Side-chain requirements of a minibinder directed at SecA

A loop lysine marks one edge of the site on the target, preprotein translocase subunit SecA from Bacillales, offering a binder its charged tip, its hydrocarbon stem and its backbone. Beside it run strands in which hydrophobic and polar residues lie close together. A minibinder of 77 residues meets this surface with its first and third helices. All structures and binding outcomes described here come from computation, and none from experiment.

Target sequence, possibly a single domain of the protein: MFAVHFFDKNTLFISKLLNEVPALGSEIKLKGRKGRITEVSELEENKFRVQVEFEAIKKQPLVSAIDKKKRK

Starting binder: SMADHVIELYEVARMNVEQVLGDGGASRRKKRRLAILLNKATRVVRRLKRARGRRLKRRLIMEAINLINRINRIIDQ

This is the structural model for those sequences.
């Protein structure tokens, strides 16, 4: 059982108790956001700091705007 | 110690719950579930900080872990 602190740059994002420490380079989803693990550091026994690079926020494509065009 | 780790995880969970509770876009059902779980976790952590003896501490650690995991599952949704 490991305490894992997930960081977005220098900001603590979420912390979890996990049976396995996430692997460097793997993908993960945290608070609904997809990211990739870019650094894993052991801070002390059973305590890890994990850096995550999150995907840029993507907006809905223009498909929804097409549906909003009325023929009135 | 494990107790210290659990207390740290609780503080992070509390921060995230409070952020959701202040978010006008989060559903009322999600907010209510999180508030109930956070109140329970807060009580368990307070007892853990005052606990004497290995058996009581171990029980409170396990309770806190369960509550923190449930909170984080809802936050991840």
């Amino acid at each position: 059982m490991f305490a894992v602190h997930f960081f977005d740059k220098n900001t603590l994002f979420i912390s979890k108790l996990l049976n396995e420490v996430p692997a460097l380079g793997s993908e993960i989803k945290l608070k609904g956001r997809k990211g990739r693990i870019t650094e894993v550091s052991e801070l002390e026994e059973n305590k890890f700091r994990v850096q995550v690079e999150f995907e840029a926020i993507k907006k809905q494509p223009l498909v929804s705007a097409i549906d909003k065009k009325k023929r009135k | 110690s494990m107790a210290d780790h659990v207390i740290e995880l609780y503080e992070v969970a509390r921060m995230n719950v409070e952020q959701v509770l202040g978010d006008g876009g989060a559903s009322r059902r999600k907010k209510r579930r999180l508030a109930i779980l956070l109140n329970k976790a807060t009580r368990v952590v307070r007892r853990l900080k005052r606990a004497r003896g290995r058996r009581l501490k171990r029980r409170l650690i396990m309770e806190a872990i369960n509550l923190i995991n449930r909170i984080n599952r809802i936050i991840d949704q």

In the starting model, binder helix 1 lays H5, E8, L9 and V12 along the target strands and reaches the loop lysine, K31, with N16. Helix 3 contributes I65, N72, I75 and D76. Each mutant is made from the current lead, initially this starting design, and is compared with it. Substitutions always refer to the binder.

1. V12W replaces a helix 1 valine that rests against target L12, I14 and S15. The mutant is predicted to bind far worse. No reliable arrangement of the complex emerges, so the new contacts are unknown, but the indole is probably too large for a space that accommodates valine.

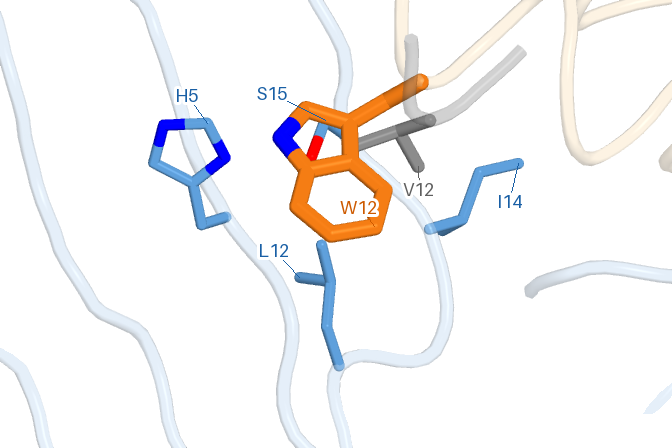
V12W is shown near target H5, L12, I14 and S15, with the old side chain in gray, the new one in orange and target residues in blue. Throughout, dashed lines are the polar contacts of just the one model drawn; a bond that most other predictions lack is treated as absent in the text.

2. L9Y puts an aromatic ring one turn earlier on helix 1, where leucine lies against target S15, K16 and L17. It comes out far behind in the prediction. The binder cannot be placed with confidence, perhaps because a long, rigid ring would hold the helix away from the strand.

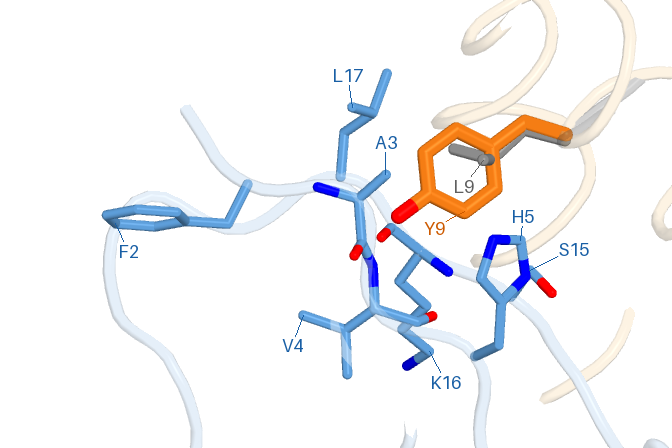
L9Y is overlaid on the earlier design's pose, near target A3, S15, K16 and L17.

3. L9R exchanges the same leucine, with its contacts to target S15, K16 and L17, for a flexible, positively charged residue. The substitution is predicted to be severely damaging, and the binding mode becomes uncertain. Arginine, like tyrosine, is longer and more polar than leucine, and its charge may be a further burden near target K16.

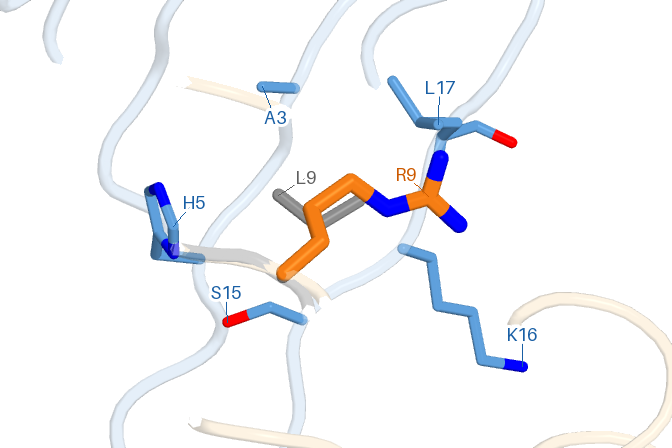
L9R is superimposed on the earlier design's pose, with target A3, H5, S15, K16 and L17.

4. E8R reverses the charge of a helix 1 glutamate that forms a salt bridge with target K47. By the score, this mutant is far inferior. There is no dependable structure to inspect, although replacing an attractive ion pair with two positive charges is a plausible cause.

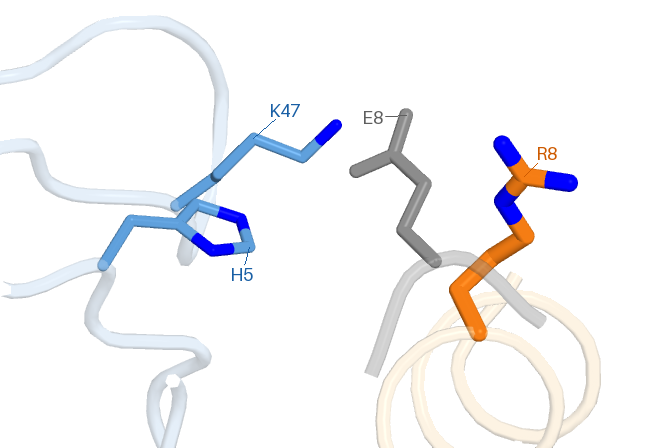
E8R is shown beside target H5 and K47.

5. V6A shortens a helix 1 residue that only grazes target L17. Predicted binding is much worse, and the complex has no well-defined geometry. So marginal a contact does not explain so large a loss.

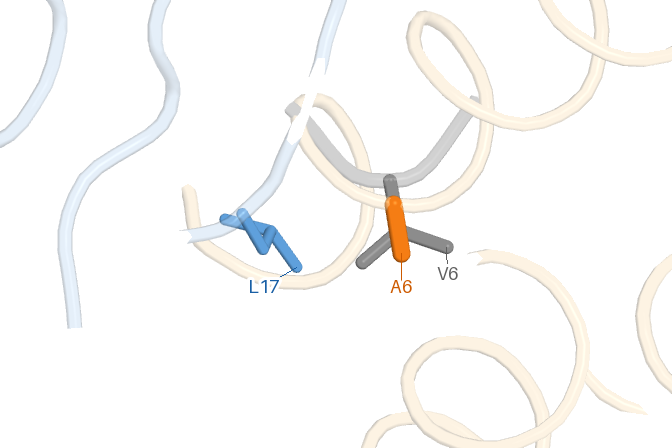
V6A is shown with target L17.

6. N72H alters a helix 3 asparagine that leans on target I14 and hydrogen bonds to the backbone of target S15. The mutant falls far behind the current lead in the prediction, with no trustworthy placement on the target. Histidine can form hydrogen bonds too, but its ring probably cannot match the reach and orientation of the small amide.

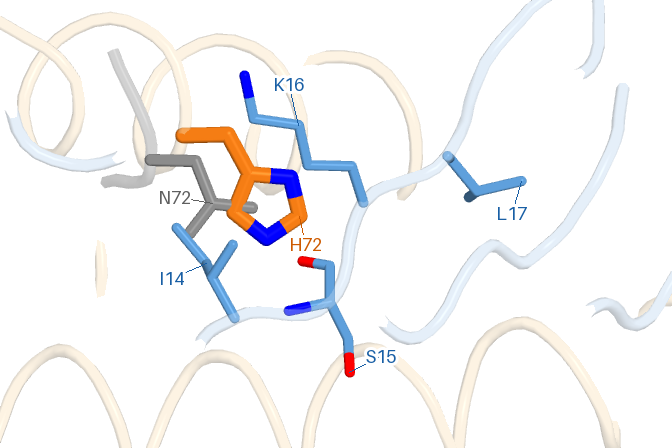
N72H is shown alongside target I14, S15, K16 and L17.

7. I75Y enlarges the helix 3 isoleucine that sits against target K31. The change is predicted to be strongly damaging. The model leaves the binder's position unresolved; one possibility is that tyrosine crowds the loop carrying the lysine.

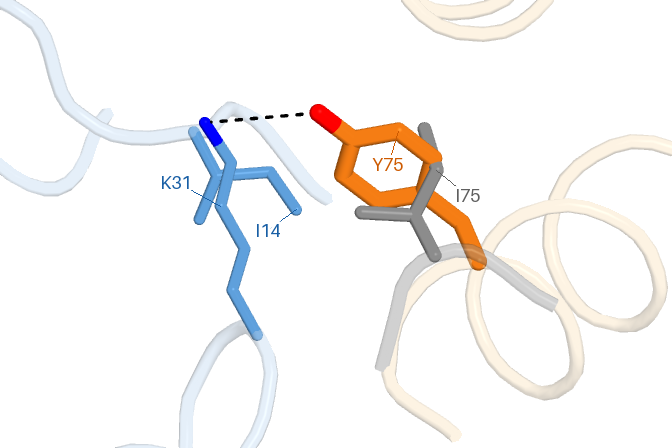
I75Y is shown near target I14 and K31.

8. I75A cuts the same isoleucine, the neighbour of target K31, back to a methyl group. This mutant is predicted to bind far worse and also lacks a reliable complex. Taken with the tyrosine result, it suggests that the position needs some hydrophobic volume, within limits of size or shape.

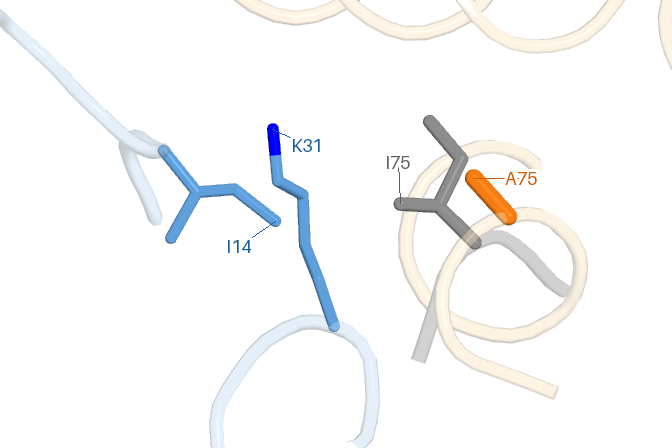
I75A is laid onto the earlier design's pose, with target I14 and K31.

9. I65A trims a helix 3 isoleucine in contact with target L17. The mutant comes out ahead in the prediction and becomes the current lead. Alanine only brushes L17, but new contacts appear elsewhere: binder M2 and H5 meet target N46, and binder N72 meets target K16. Removing bulk here may let both helices settle more favorably on the target.

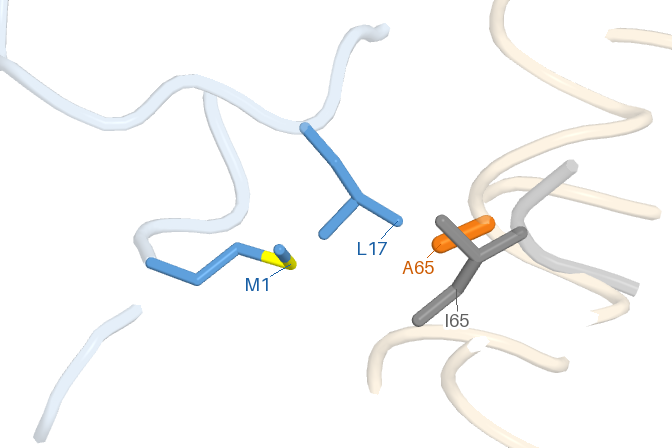
I65A is shown with target M1 and L17.

10. N72Q, made with I65A in place, adds a methylene to the asparagine that now touches target I14 and K16 and bonds to the S15 backbone. It is far inferior by the score. Glutamine keeps the S15 bond and the K16 contact but leaves I14. Binder A65 gains target M1, while binder N16 loses its hydrogen bond to the backbone of target F13. The longer amide appears to preserve its own bond at the cost of shifting the surrounding interface.

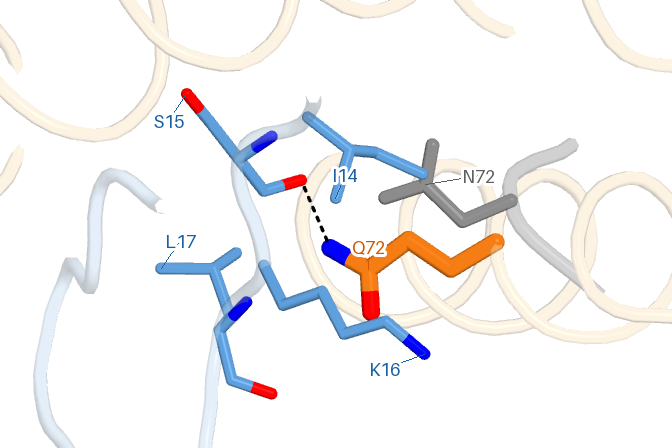
N72Q is shown next to target I14, S15, K16 and L17.

11. M2E places an acid near the start of helix 1, where methionine contacts target N46. The substitution is predicted to be tolerated, with no real change, and is not carried forward. Glutamate just skims target M1. Binder H5 trades packing on target E44 for a hydrogen bond to it and loses its bond to the target E45 backbone, while binder N72 parts from target K16. These rearrangements may roughly cancel.

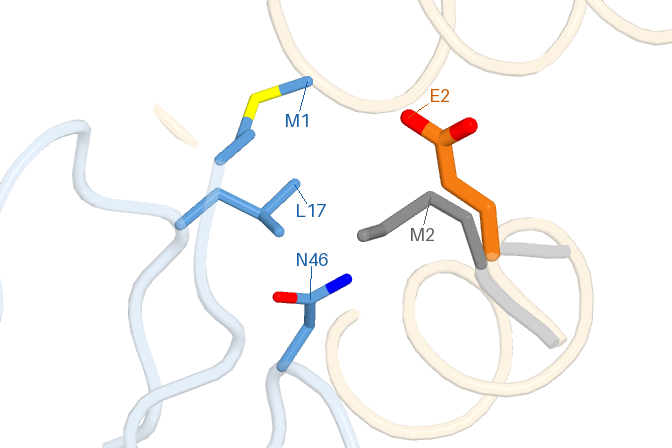
M2E is shown with target M1, L17 and N46.

12. M2L swaps that methionine, again starting from its contact with target N46, for a branched hydrophobic residue. The mutant is predicted to bind worse. Leucine finds no lasting partner on the target, and binder N72 again loses target K16. Unlike glutamate, it brings no new hydrogen bond elsewhere, which may explain the difference.

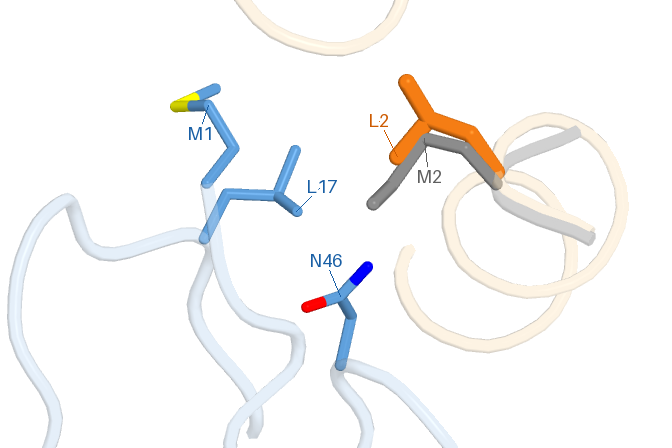
M2L is shown in the vicinity of target M1, L17 and N46.

13. N72Y introduces a phenol ring where asparagine engages target I14, K16 and the S15 backbone. The prediction puts it far behind. Tyrosine retains only the I14 contact. Although binder A65 gains packing against target L17, the binder loses the N16 bond to target F13, the I75 contact with target K31 and the D76 salt bridge to target K16. As with histidine and glutamine, a residue larger than asparagine seems to fit poorly against this strand.

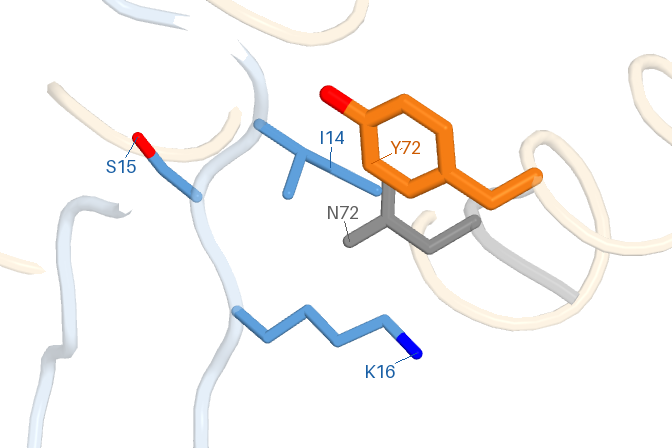
N72Y is shown beside target I14, S15 and K16.

14. I75L moves the branch point of the side chain resting on target K31 without changing its size. The substitution is predicted to be advantageous, and the current lead becomes I65A+I75L. Leucine makes only glancing contact with target I14 and K31. Binder N72 loses target K16, and binder D76 loses a backbone hydrogen bond with target G32, so the contacts do not account for the gain. Leucine may help by favoring a helix more than isoleucine does, while keeping the intermediate bulk that neither alanine nor tyrosine offers.

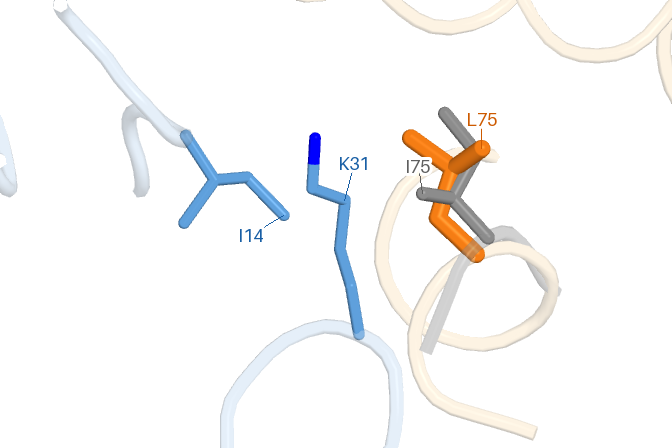
I75L is shown with target I14 and K31.

15. L9V removes one carbon from the leucine that now lies against target A3, S15, K16 and L17. This mutant is predicted to bind far better, making I65A+I75L+L9V the current lead. Valine keeps all those partners, while binder V6 gains packing against target L17, A65 against target M1 and N72 against target K16. A compact hydrophobic residue probably lets the helices approach more closely, a reading consistent with the poor results for tyrosine and arginine.

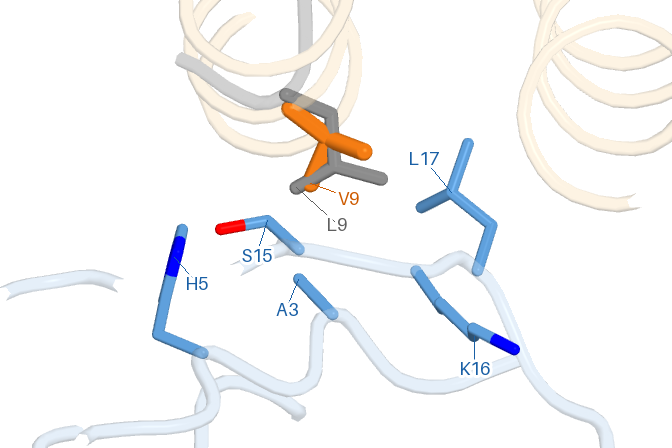
L9V is shown among target A3, H5, S15, K16 and L17.

16. V6A is made again, now in a background where the valine packs against target L17. It comes out about level in the prediction, and valine is retained. Alanine scarcely reaches L17, and binder M2 loses target N46. The same substitution is predicted to be severely damaging in the starting design, so the revised interface may have more margin to absorb a loss.

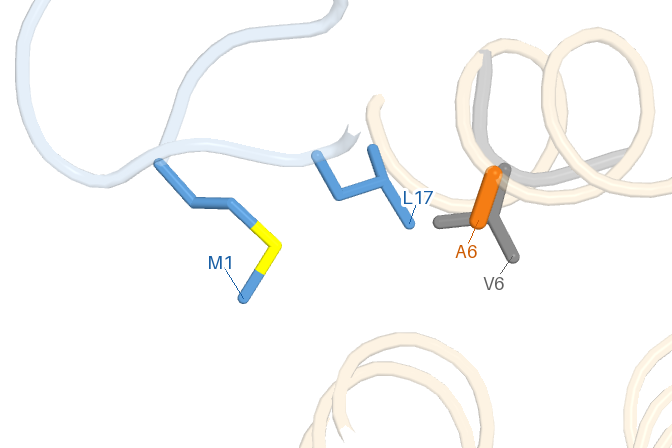
V6A is shown near target M1 and L17.

17. E8Q neutralizes the glutamate that forms the salt bridge with target K47. Predicted binding is essentially unchanged, and the current lead stands. Glutamine hydrogen bonds to the same lysine. A neutral polar partner thus appears sufficient, whereas the positive charge of E8R may repel, although the two are tested in different backgrounds.

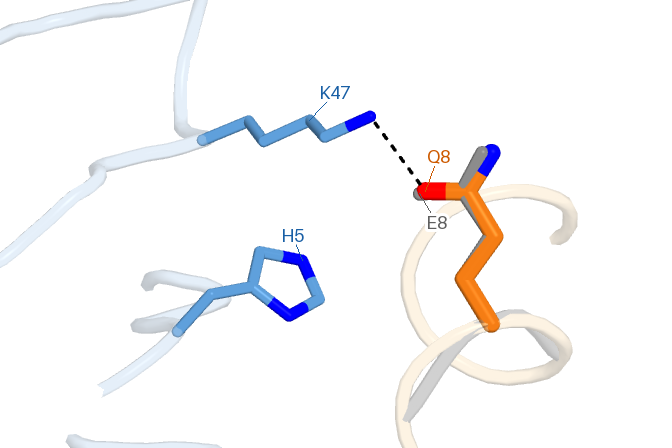
E8Q is shown with target H5 and K47.

18. N69S shortens a helix 3 asparagine that lightly touches target L17. The mutant is neither superior nor inferior by the score and is set aside. Serine makes no persistent contact with the target, suggesting that this peripheral position contributes little with either residue.

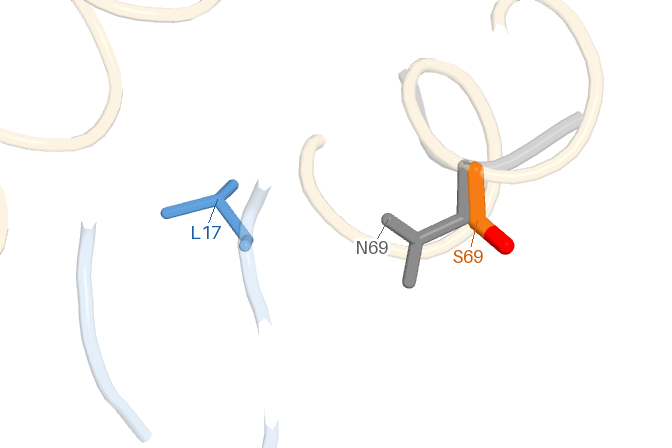
N69S is shown near target L17.

19. N16A removes the helix 1 amide that hydrogen bonds to target K31 and the backbone of target F13. The substitution is predicted to be tolerated but offers no gain, so it is not kept. Alanine forms neither bond and only grazes target I14, with which binder N72 also loses contact. The bonds may yield little net benefit in competition with water, or alanine's preference for helices may offset their loss.

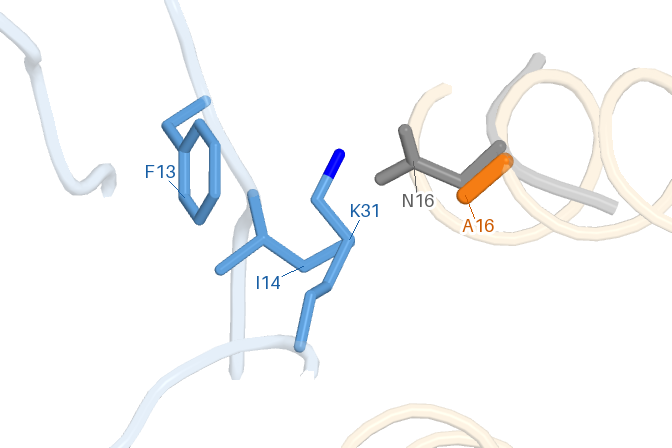
N16A is shown with target F13, I14 and K31.

The best design of the series is L9V+I65A+I75L. It is predicted to bind far better than the starting design, and its interface is modelled with confidence.

Final binder: SMADHVIEVYEVARMNVEQVLGDGGASRRKKRRLAILLNKATRVVRRLKRARGRRLKRRLIMEAANLINRINRILDQ

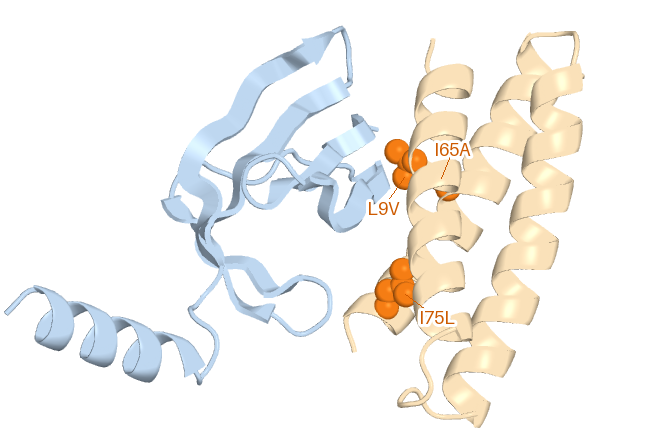
The whole final complex is shown with the target in pale blue, the binder in pale orange and the side chains that differ from the start as orange spheres.

Overall, the predictions favor a binder that presents compact side chains to the target strand running from L12 to L17. Binder positions 9 and 12 form the hydrophobic centre, with valine the best residue tested at each, and alanine is preferred to isoleucine at position 65, opposite target M1 and L17. Position 72 favors asparagine, which bonds to the backbone of target S15, over every larger replacement tried. Position 75 favors a medium aliphatic residue, leucine above isoleucine, even though leucine makes little direct contact.

Around this centre, the predictions favor glutamate or glutamine at binder position 8, facing target K47. Binder H5 lies against target A3, E44, N46 and K47 and bonds to the E45 backbone, while binder D76 pairs with target K16 and bonds to the backbone of K31 and G32; neither is varied, so their importance is inferred from the model alone. Binder position 2 accepts glutamate but fares worse with leucine. Positions 6, 16 and 69 each accept a smaller residue in the final background, although position 6 shows that such tolerance can depend on the rest of the design. The changes to avoid, according to the predictions, are large side chains at 9, 12 and 72, a positive charge at 8 or 9, and either tyrosine or alanine at 75.